# Mutating a minibinder against a RimI-like acetylase

The target was a ribosomal protein S18 acetylase RimI-like enzyme from Bacteroidota.

Target sequence: MDIRKATPADLPQIKILYSLLFEQLANYEPDYLQPALQDEAFLQQVVAAADNFVAFIYTIDGEAKGFAIAKLEESPPYNCFVPLKCMYLMDIVVDQNMRGKGIGKALIDRIKQWAKEQEADYLELSVLAKNTLAEALYLREGFETFSKSMRMKIK

Starting minibinder: MSEAFKKWLAKLEHSFKNNPRLLKLFLDFKKELEEIDKIEDEEEKDRDMQYAIMRFMYRKRLNYGRAI

In silico complex, binder last:
Amino acid sequence: MDIRKATPADLPQIKILYSLLFEQLANYEPDYLQPALQDEAFLQQVVAAADNFVAFIYTIDGEAKGFAIAKLEESPPYNCFVPLKCMYLMDIVVDQNMRGKGIGKALIDRIKQWAKEQEADYLELSVLAKNTLAEALYLREGFETFSKSMRMKIK
Amino acid sequence: MSEAFKKWLAKLEHSFKNNPRLLKLFLDFKKELEEIDKIEDEEEKDRDMQYAIMRFMYRKRLNYGRAI
């Protein structure tokens, strides 16, 4: 079991896992989301760790079984925002055949460690309400709900 | 708008340069800020700035995904 920073050599496997993520999101919310591919240039920026991005990859025998992407962000410097540093967990993906084996927790733990190294004040993420397994994992890992986004169909 | 806020905007623009969806969202936000900055009433300007920033932050995060 290896967790390490991703490199450009990992992009082919990351792209495969990322396409699965977009499919899963579309399955949760098919009225609002559809399958897509992540931009290649964006992924290159992320694996290069440019602009306060970081990507961690979980490998077993050289095969990617999951990854996580985060970005260190500053609060907007405006009067209603407390000046803080946020480690934003943008995306986390686990190979569907490897779920239930602690890979998600391991990736979150590595992001928590990175956030401490970067002196972030808090770690934040967003999760679809129908993704109850991921939400349960995040609650066990110490996240708490601080906001809800709601919608109502008119038709 | 303050020097710190201008620097923050510049960092964001650089961060989004390779993401057409986020870059479009950011440029629209920046344009909105320019219009708000013209408002003479300071209380109205401040409320509009707060709302625009909060809306941008929420919309930016909608461009991120999550999986199990």

All structures and outcomes here were computed by a prediction model, and none was confirmed by experiment.

## 1. Ala4, His14 and Met54

The first candidate put glutamate in place of Ala4, lysine in place of His14 and isoleucine in place of Met54, and was predicted to be neutral. Binder positions 4 and 54 still rested against the target's Pro77 and Phe81, respectively. Lys14 turned a hydrogen bond with the target's Asp51 into a salt bridge, to no net benefit. The starting sequence remained the working design.

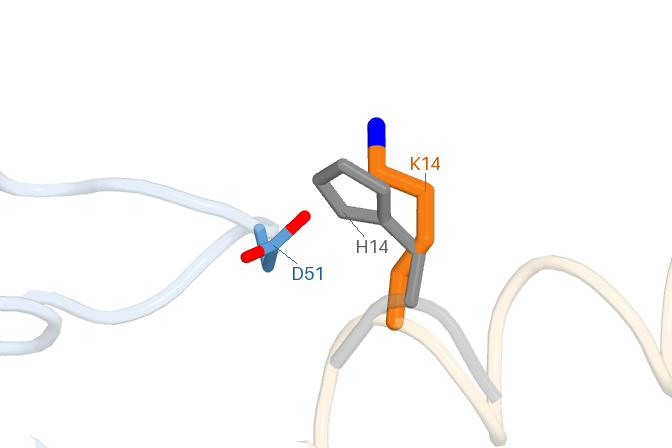
Lysine (orange) in place of His14 (gray), beside the target's Asp51 (blue). Each close-up shows one of several predicted models, with close polar atoms joined by dashes; the discussion ignores those that don't recur across predictions.

## 2. Gly65 and Arg66

Histidine in place of Gly65, with asparagine in place of Arg66, scored about level with the working design. Both positions, in the binder's tail, gave up polar contacts with the target's Asp91. In exchange, His65 met the target's Leu25 and Asn66 hydrogen-bonded to its Tyr138, which may have balanced the loss. Neither mutation was kept.

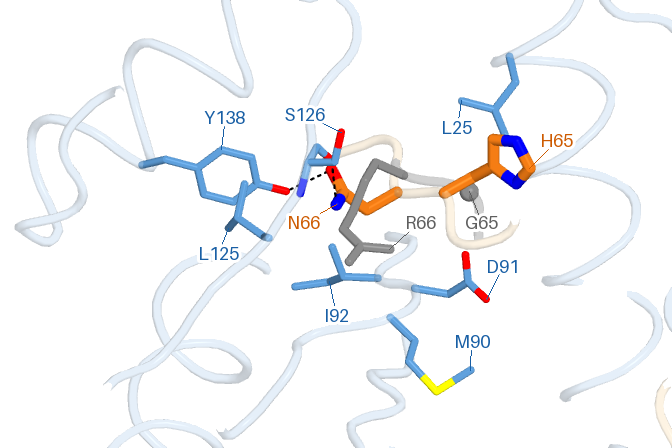
Histidine in place of Gly65 and asparagine in place of Arg66, with the target's Leu25, Asp91, Ser126 and Tyr138.

## 3. Trp8

Arginine in place of Trp8 made a far poorer predicted binder and was discarded. The tryptophan, on the binder's first helix, had lain against the target's Pro76 and Pro77. With arginine, the binder could not be placed reliably on the target. Proline rings stack well on aromatic faces, and a flexible, charged side chain probably could not supply that surface.

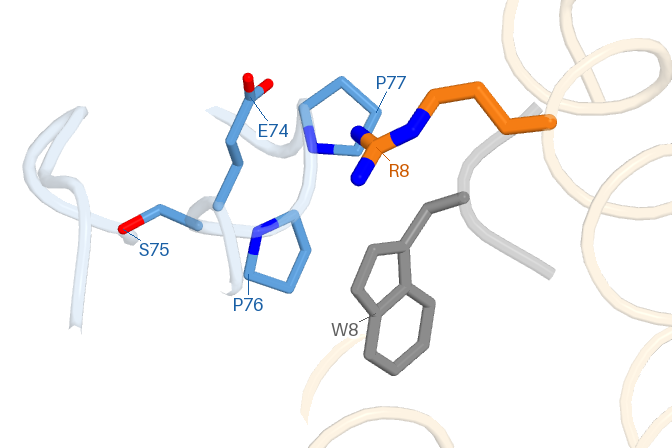
Arginine in place of Trp8, by the target's Glu74, Ser75, Pro76 and Pro77.

## 4. Trp8, Arg61 and Ile68

This candidate combined phenylalanine in place of Trp8, methionine in place of Arg61 and histidine in place of Ile68. The predicted effect was negative, and all were dropped.

Phe8 still touched the target's prolines, and His68 reached its Arg99 and Asn131. However, Met61 on the third helix could not reproduce arginine's salt bridges to the target's Glu73 and Glu124, and the binder's Lys11 lost its bridge to target Glu74. Either the missing charge pairs or the smaller ring could have been responsible.

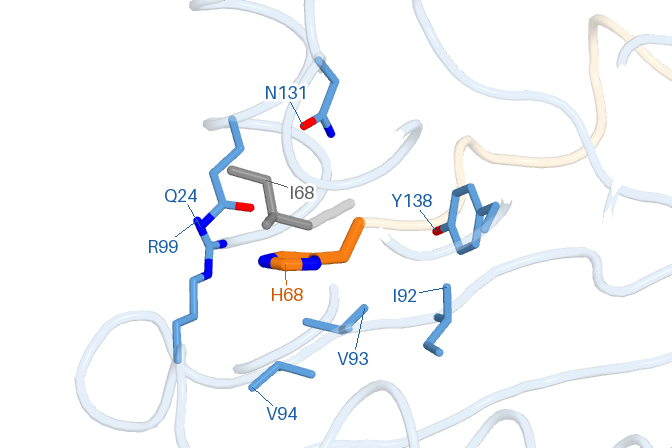
Histidine in place of Ile68, among the target's Val94, Arg99 and Asn131.

## 5. Phe5, Arg21 and Arg66

Leucine in place of Phe5, lysine in place of Arg21 and tyrosine in place of Arg66 left the prediction essentially unchanged and were not adopted. Leu5 stayed on the target's Pro77, while binder position 21 had no lasting partner before or after. Tyr66 traded the salt bridge with target Asp91 for broader packing that included Leu25 and Leu128. The binder's Arg61 also let go of target Glu73, so gains and losses may have cancelled.

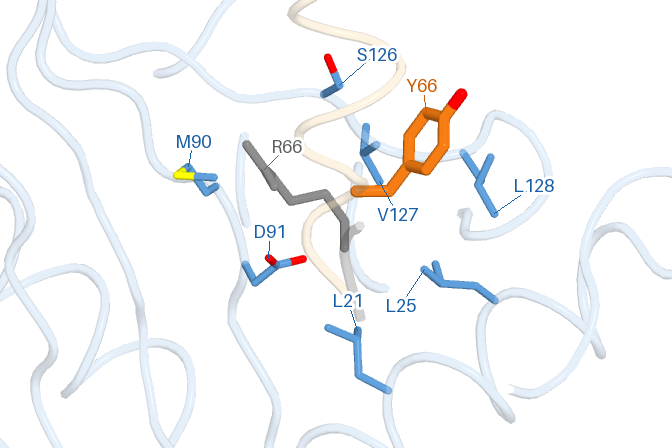
Tyrosine in place of Arg66, with the target's Leu25, Asp91, Val127 and Leu128.

## 6. Ile68

Methionine in place of Ile68 was predicted to be neutral. The binder's terminal isoleucine had only grazed the target, whereas methionine settled against the target's Ile92 and Val93 and made backbone hydrogen bonds to Ile92 and Tyr138. The contacts did not explain why this brought no gain, and isoleucine stayed.

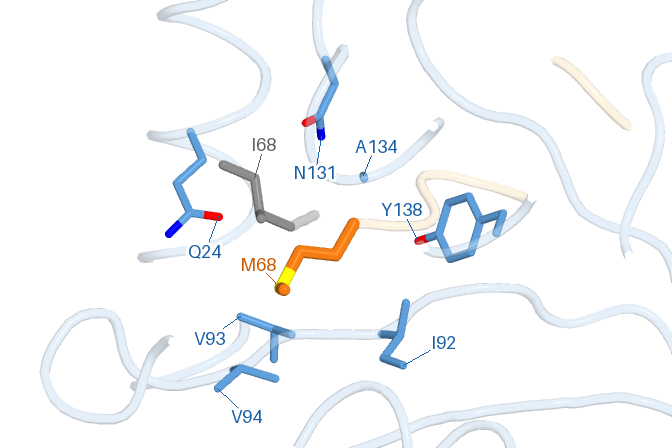
Methionine in place of Ile68, near the target's Ile92, Val93 and Tyr138.

## 7. Ala67

With arginine in place of Ala67, the candidate scored about the same as the working design and was set aside. Alanine had been only loosely in touch with the target. The binder shifted in the new model, yet arginine merely brushed the target's Phe22 and Gln38, finding no firm partner for its charge.

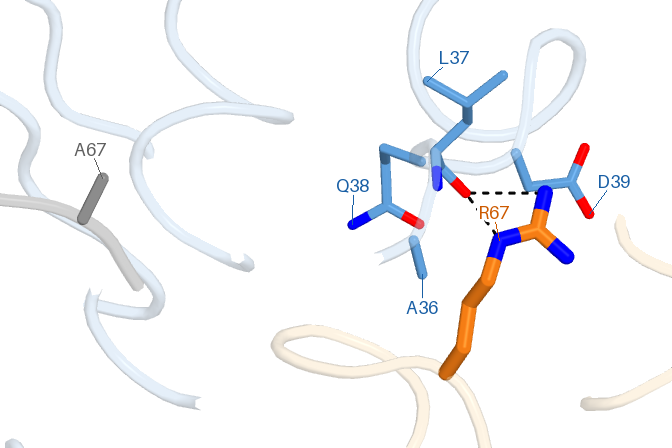
Arginine in place of Ala67, near the target's Gln38 and Asp39, with the old binder overlaid on the new pose.

## 8. Ala4, His14 and Asp46

Next came glutamate in place of Ala4, serine in place of His14 and glutamate in place of Asp46. The predicted effect was negligible, so none was retained. Glu4 still met the target's Pro77, and Ser14 preserved the hydrogen bond to its Asp51. The longer Glu46 held on to target Asn79 but lost Tyr78, suggesting that this particular contact was dispensable here.

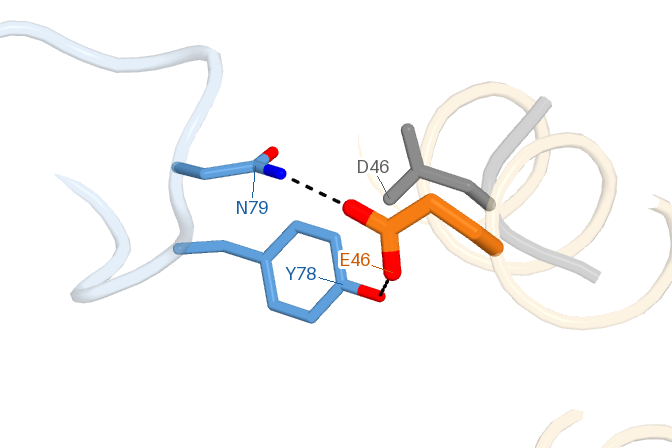
Glutamate in place of Asp46, beside the target's Tyr78 and Asn79.

## 9. Tyr64

The candidate with methionine in place of Tyr64 was expected to be a stronger binder, and it became the working design. Both side chains, just beyond the third helix, lay against the target's Tyr88 and Met90, so a change of partners could not explain the gain. A slim, flexible methionine may have fitted this largely nonpolar patch more comfortably than a rigid ring.

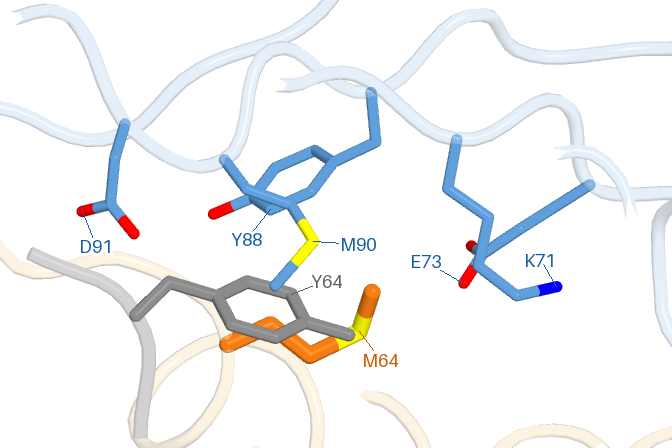
Methionine in place of Tyr64, with the target's Glu73, Tyr88 and Met90.

## 10. Asn19 and Ile68

Histidine in place of Asn19, together with glutamine in place of Ile68, scored above the working design, and both were carried forward.

The old residues had made only glancing contacts. His19, in the loop after the first helix, now set its ring against the target's Phe42. Gln68 leaned on the target's Leu21, paired backbone to backbone with Ile92 and hydrogen-bonded to Asn131, a natural partner for an amide. Either mutation, or both, could have supplied the improvement.

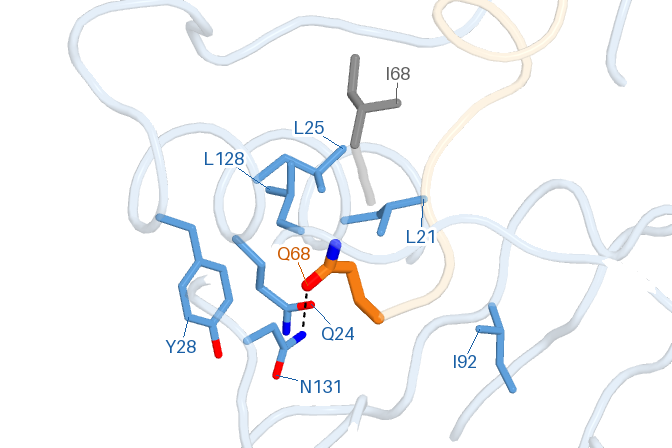
Glutamine in place of Ile68, by the target's Leu21, Ile92 and Asn131, with the old binder overlaid on the new pose.

## 11. Met57

Arginine in place of Met57 was predicted to be deleterious and was rejected. From the third helix, methionine had touched the target's Pro76, and arginine reached both Pro76 and Phe81. That extra reach probably came at a price, since pressing a charged side chain against nonpolar rings can strip away its water without offering a countercharge.

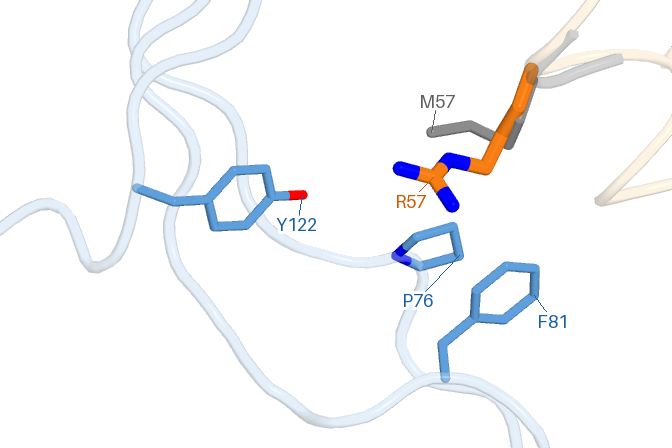
Arginine in place of Met57, with the target's Pro76, Phe81 and Tyr122.

## 12. Gln50, Arg61 and Arg66

Lysine in place of Gln50, methionine in place of Arg61 and histidine in place of Arg66 gave a poorer predicted binder, leaving the working design unchanged.

Lys50 lost the hydrogen bond to the target's Asn79. His66 left target Ser126 but kept the backbone bonds that arginine had by then formed with Met90 and Asp91. Met61 again forfeited the salt bridges to the target's Glu73 and Glu124. Its presence both here and in candidate 4 made it the leading suspect, though neither candidate isolated it.

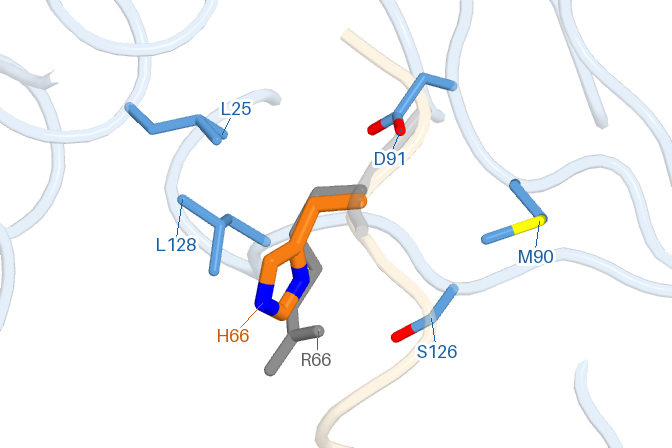
Histidine in place of Arg66, among the target's Leu25, Met90, Asp91 and Leu128.

## 13. Tyr58

Glutamine in place of Tyr58 had no clear predicted effect and was not kept. The tyrosine's hydrogen bond to the target's Ser149 disappeared, as did one from the binder's Trp8 to the backbone of target Glu74. Neither seemed to contribute much, perhaps because water can satisfy such groups nearly as well.

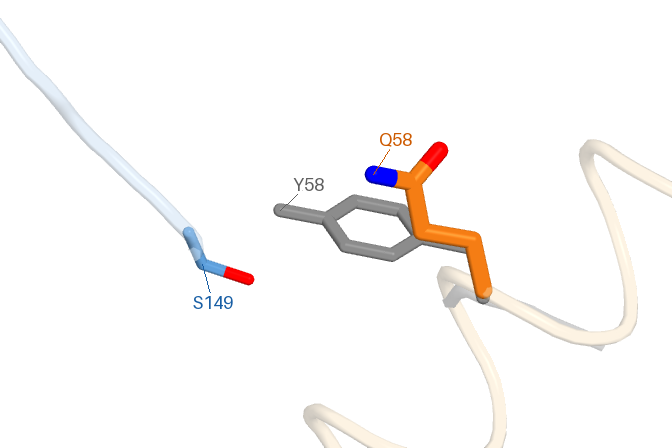
Glutamine in place of Tyr58, with the target's Ser149.

## 14. Ala4

Glutamine in place of Ala4 scored on a par with the working design, so alanine remained. Both residues touched the target's Pro77, apparently a contact for which a methyl group sufficed. Farther away, the binder's Gln68 gained hydrogen bonds to the target's Val94 and Asn131 without any evident benefit.

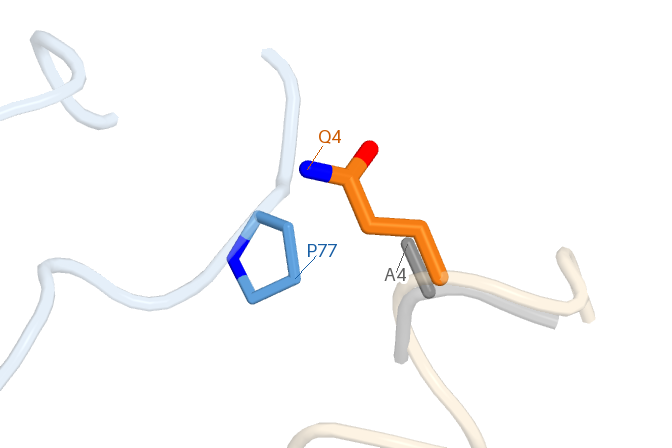
Glutamine in place of Ala4, next to the target's Pro77.

## 15. Lys17, Leu23 and Leu62

This candidate carried arginine in place of Lys17, tyrosine in place of Leu23 and arginine in place of Leu62. The predicted effect was positive, and all three entered the working design.

Arg17 formed a salt bridge with the target's Asp51, which lysine had scarcely reached, and the neighboring binder residue Phe16 came to rest on target Lys71. Tyr23 found no stable partner on the target, while Arg62 sat near its Arg151, a potentially repulsive pairing. The changes around Arg17 offered the most visible explanation, but the credit belonged to the set.

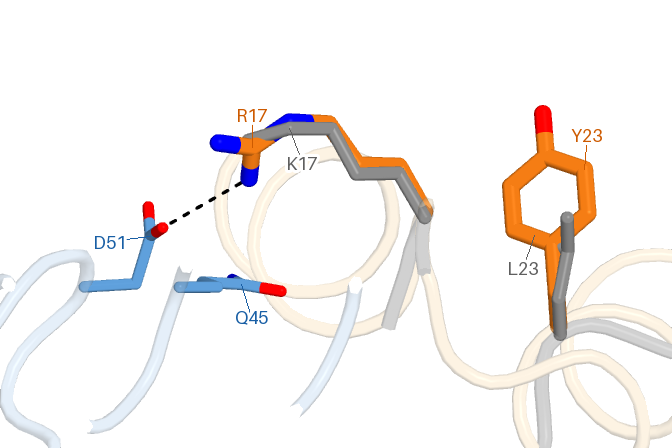
Arginine in place of Lys17 and tyrosine in place of Leu23, with the target's Gln45 and Asp51.

## 16. His14, Ile53 and Met54

Lysine in place of His14, leucine in place of Ile53 and isoleucine in place of Met54 were together predicted to be neutral and went no further. Lys14 gained a salt bridge to the target's Asp51 as the binder's Arg17 lost its own, suggesting competition for the same carboxylate. Leu53 preserved the packing against the target's Pro76, Tyr78 and Phe81, while Ile54 largely withdrew from its Cys80 and Phe81.

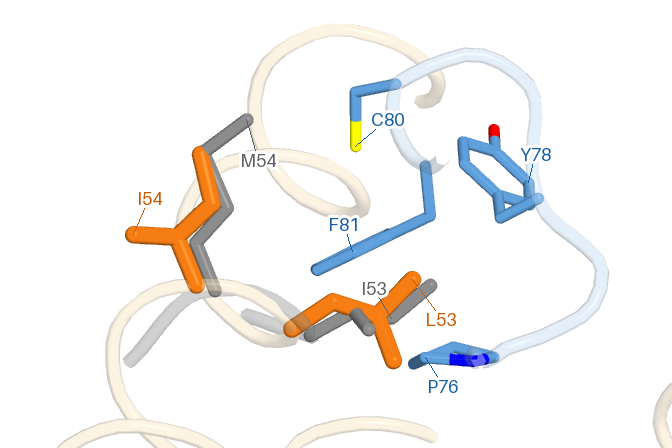
Leucine in place of Ile53 and isoleucine in place of Met54, with the target's Pro76, Tyr78, Cys80 and Phe81.

## 17. Met64

With tyrosine back in place of Met64, the candidate was expected to be a weaker binder, and methionine stayed. Tyrosine kept the target's Tyr88 and Met90 as partners and even added a hydrogen bond to Glu73. Elsewhere, though, the binder's Phe16, Asn18 and Arg66 lost contacts with the target's Lys71, Phe42 and Met90, respectively. The bulkier ring may have disturbed the surrounding fit, in agreement with candidate 9.

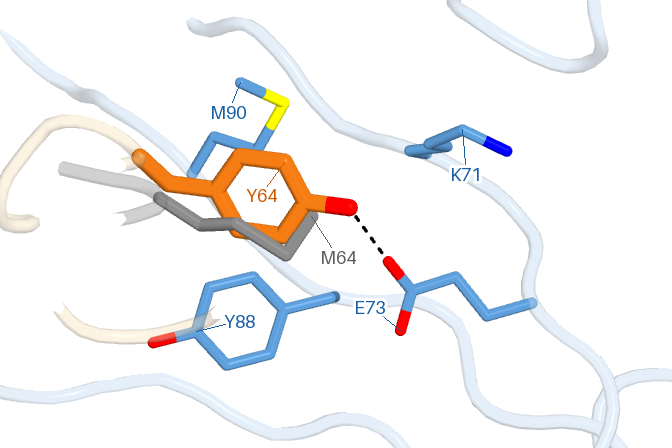
Tyrosine in place of Met64, among the target's Lys71, Glu73, Tyr88 and Met90.

## 18. Trp8 and Arg17

Methionine in place of Trp8, paired with tyrosine in place of Arg17, scored far below the working design and was discarded. Met8 still touched the target's Pro76 and Pro77, but without an aromatic face. Tyr17 lost the salt bridge to target Asp51, and the binder's Lys11 parted from target Glu74. Candidate 3 pointed to the missing tryptophan as the likelier cause, although both mutations may have mattered.

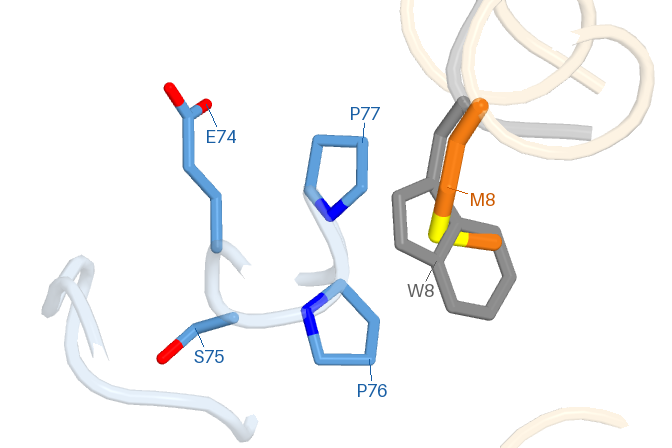
Methionine in place of Trp8, by the target's Glu74, Pro76 and Pro77.

## 19. Gln50

Lysine in place of Gln50, this time alone, was predicted to be neutral and was not adopted. It lay along the target's Tyr78 and Cys80 as glutamine had, but lacked the hydrogen bond to Asn79. This tolerance suggested that the setback in candidate 12 arose from its other mutations.

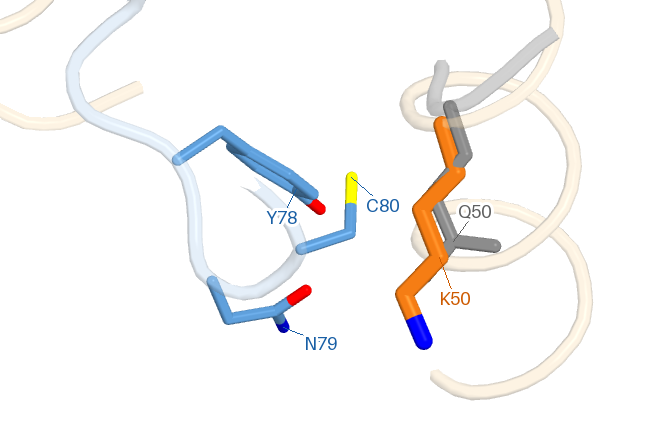
Lysine in place of Gln50, beside the target's Tyr78, Asn79 and Cys80.

## The final design

Candidate 15 was the best overall and a far better predicted binder than the starting sequence. It differed from the start by carrying Arg17, His19, Tyr23, Arg62, Met64 and Gln68.

Final sequence: MSEAFKKWLAKLEHSFRNHPRLYKLFLDFKKELEEIDKIEDEEEKDRDMQYAIMRFMYRKRRNMGRAQ

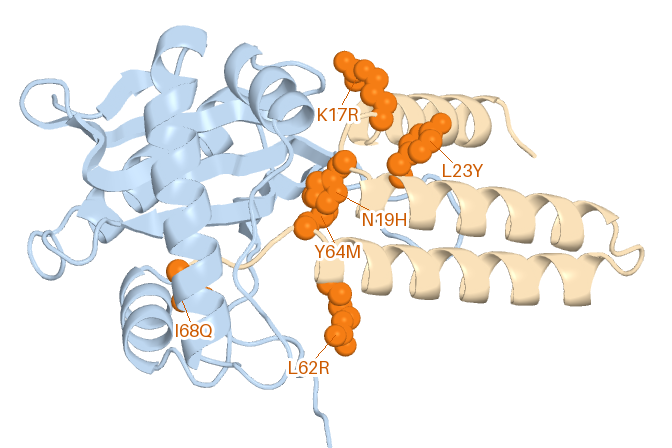
The final complex, with the target in pale blue, the binder in pale orange and side chains that differ from the start as orange spheres.

## What this target wants from a binder

The predictions favored nonpolar cover for the target's loop from Pro76 to Phe81. On the binder, that meant tryptophan at position 8, a branched aliphatic residue at 53 and methionine over arginine at 57. Against the target's Tyr88 and Met90, they twice preferred methionine to tyrosine at binder position 64.

Evidence from combined mutations was less direct. It favored arginine at binder position 61, facing the target's Glu73 and Glu124, and a positive charge near its Asp51. It also supported His19 against target Phe42, and Gln68 against target Ile92 and Asn131. Binder positions 4, 14, 46, 54 and 58 tolerated the alternatives tried.

The predictions argued most strongly against replacing the binder's Trp8, and also against putting arginine at 57, restoring the ring at 64 and, probably, removing the charge at 61. Added contacts alone were an unreliable guide, since arginine at 57 and tyrosine at 64 each touched more of the target than methionine and still made poorer predicted binders.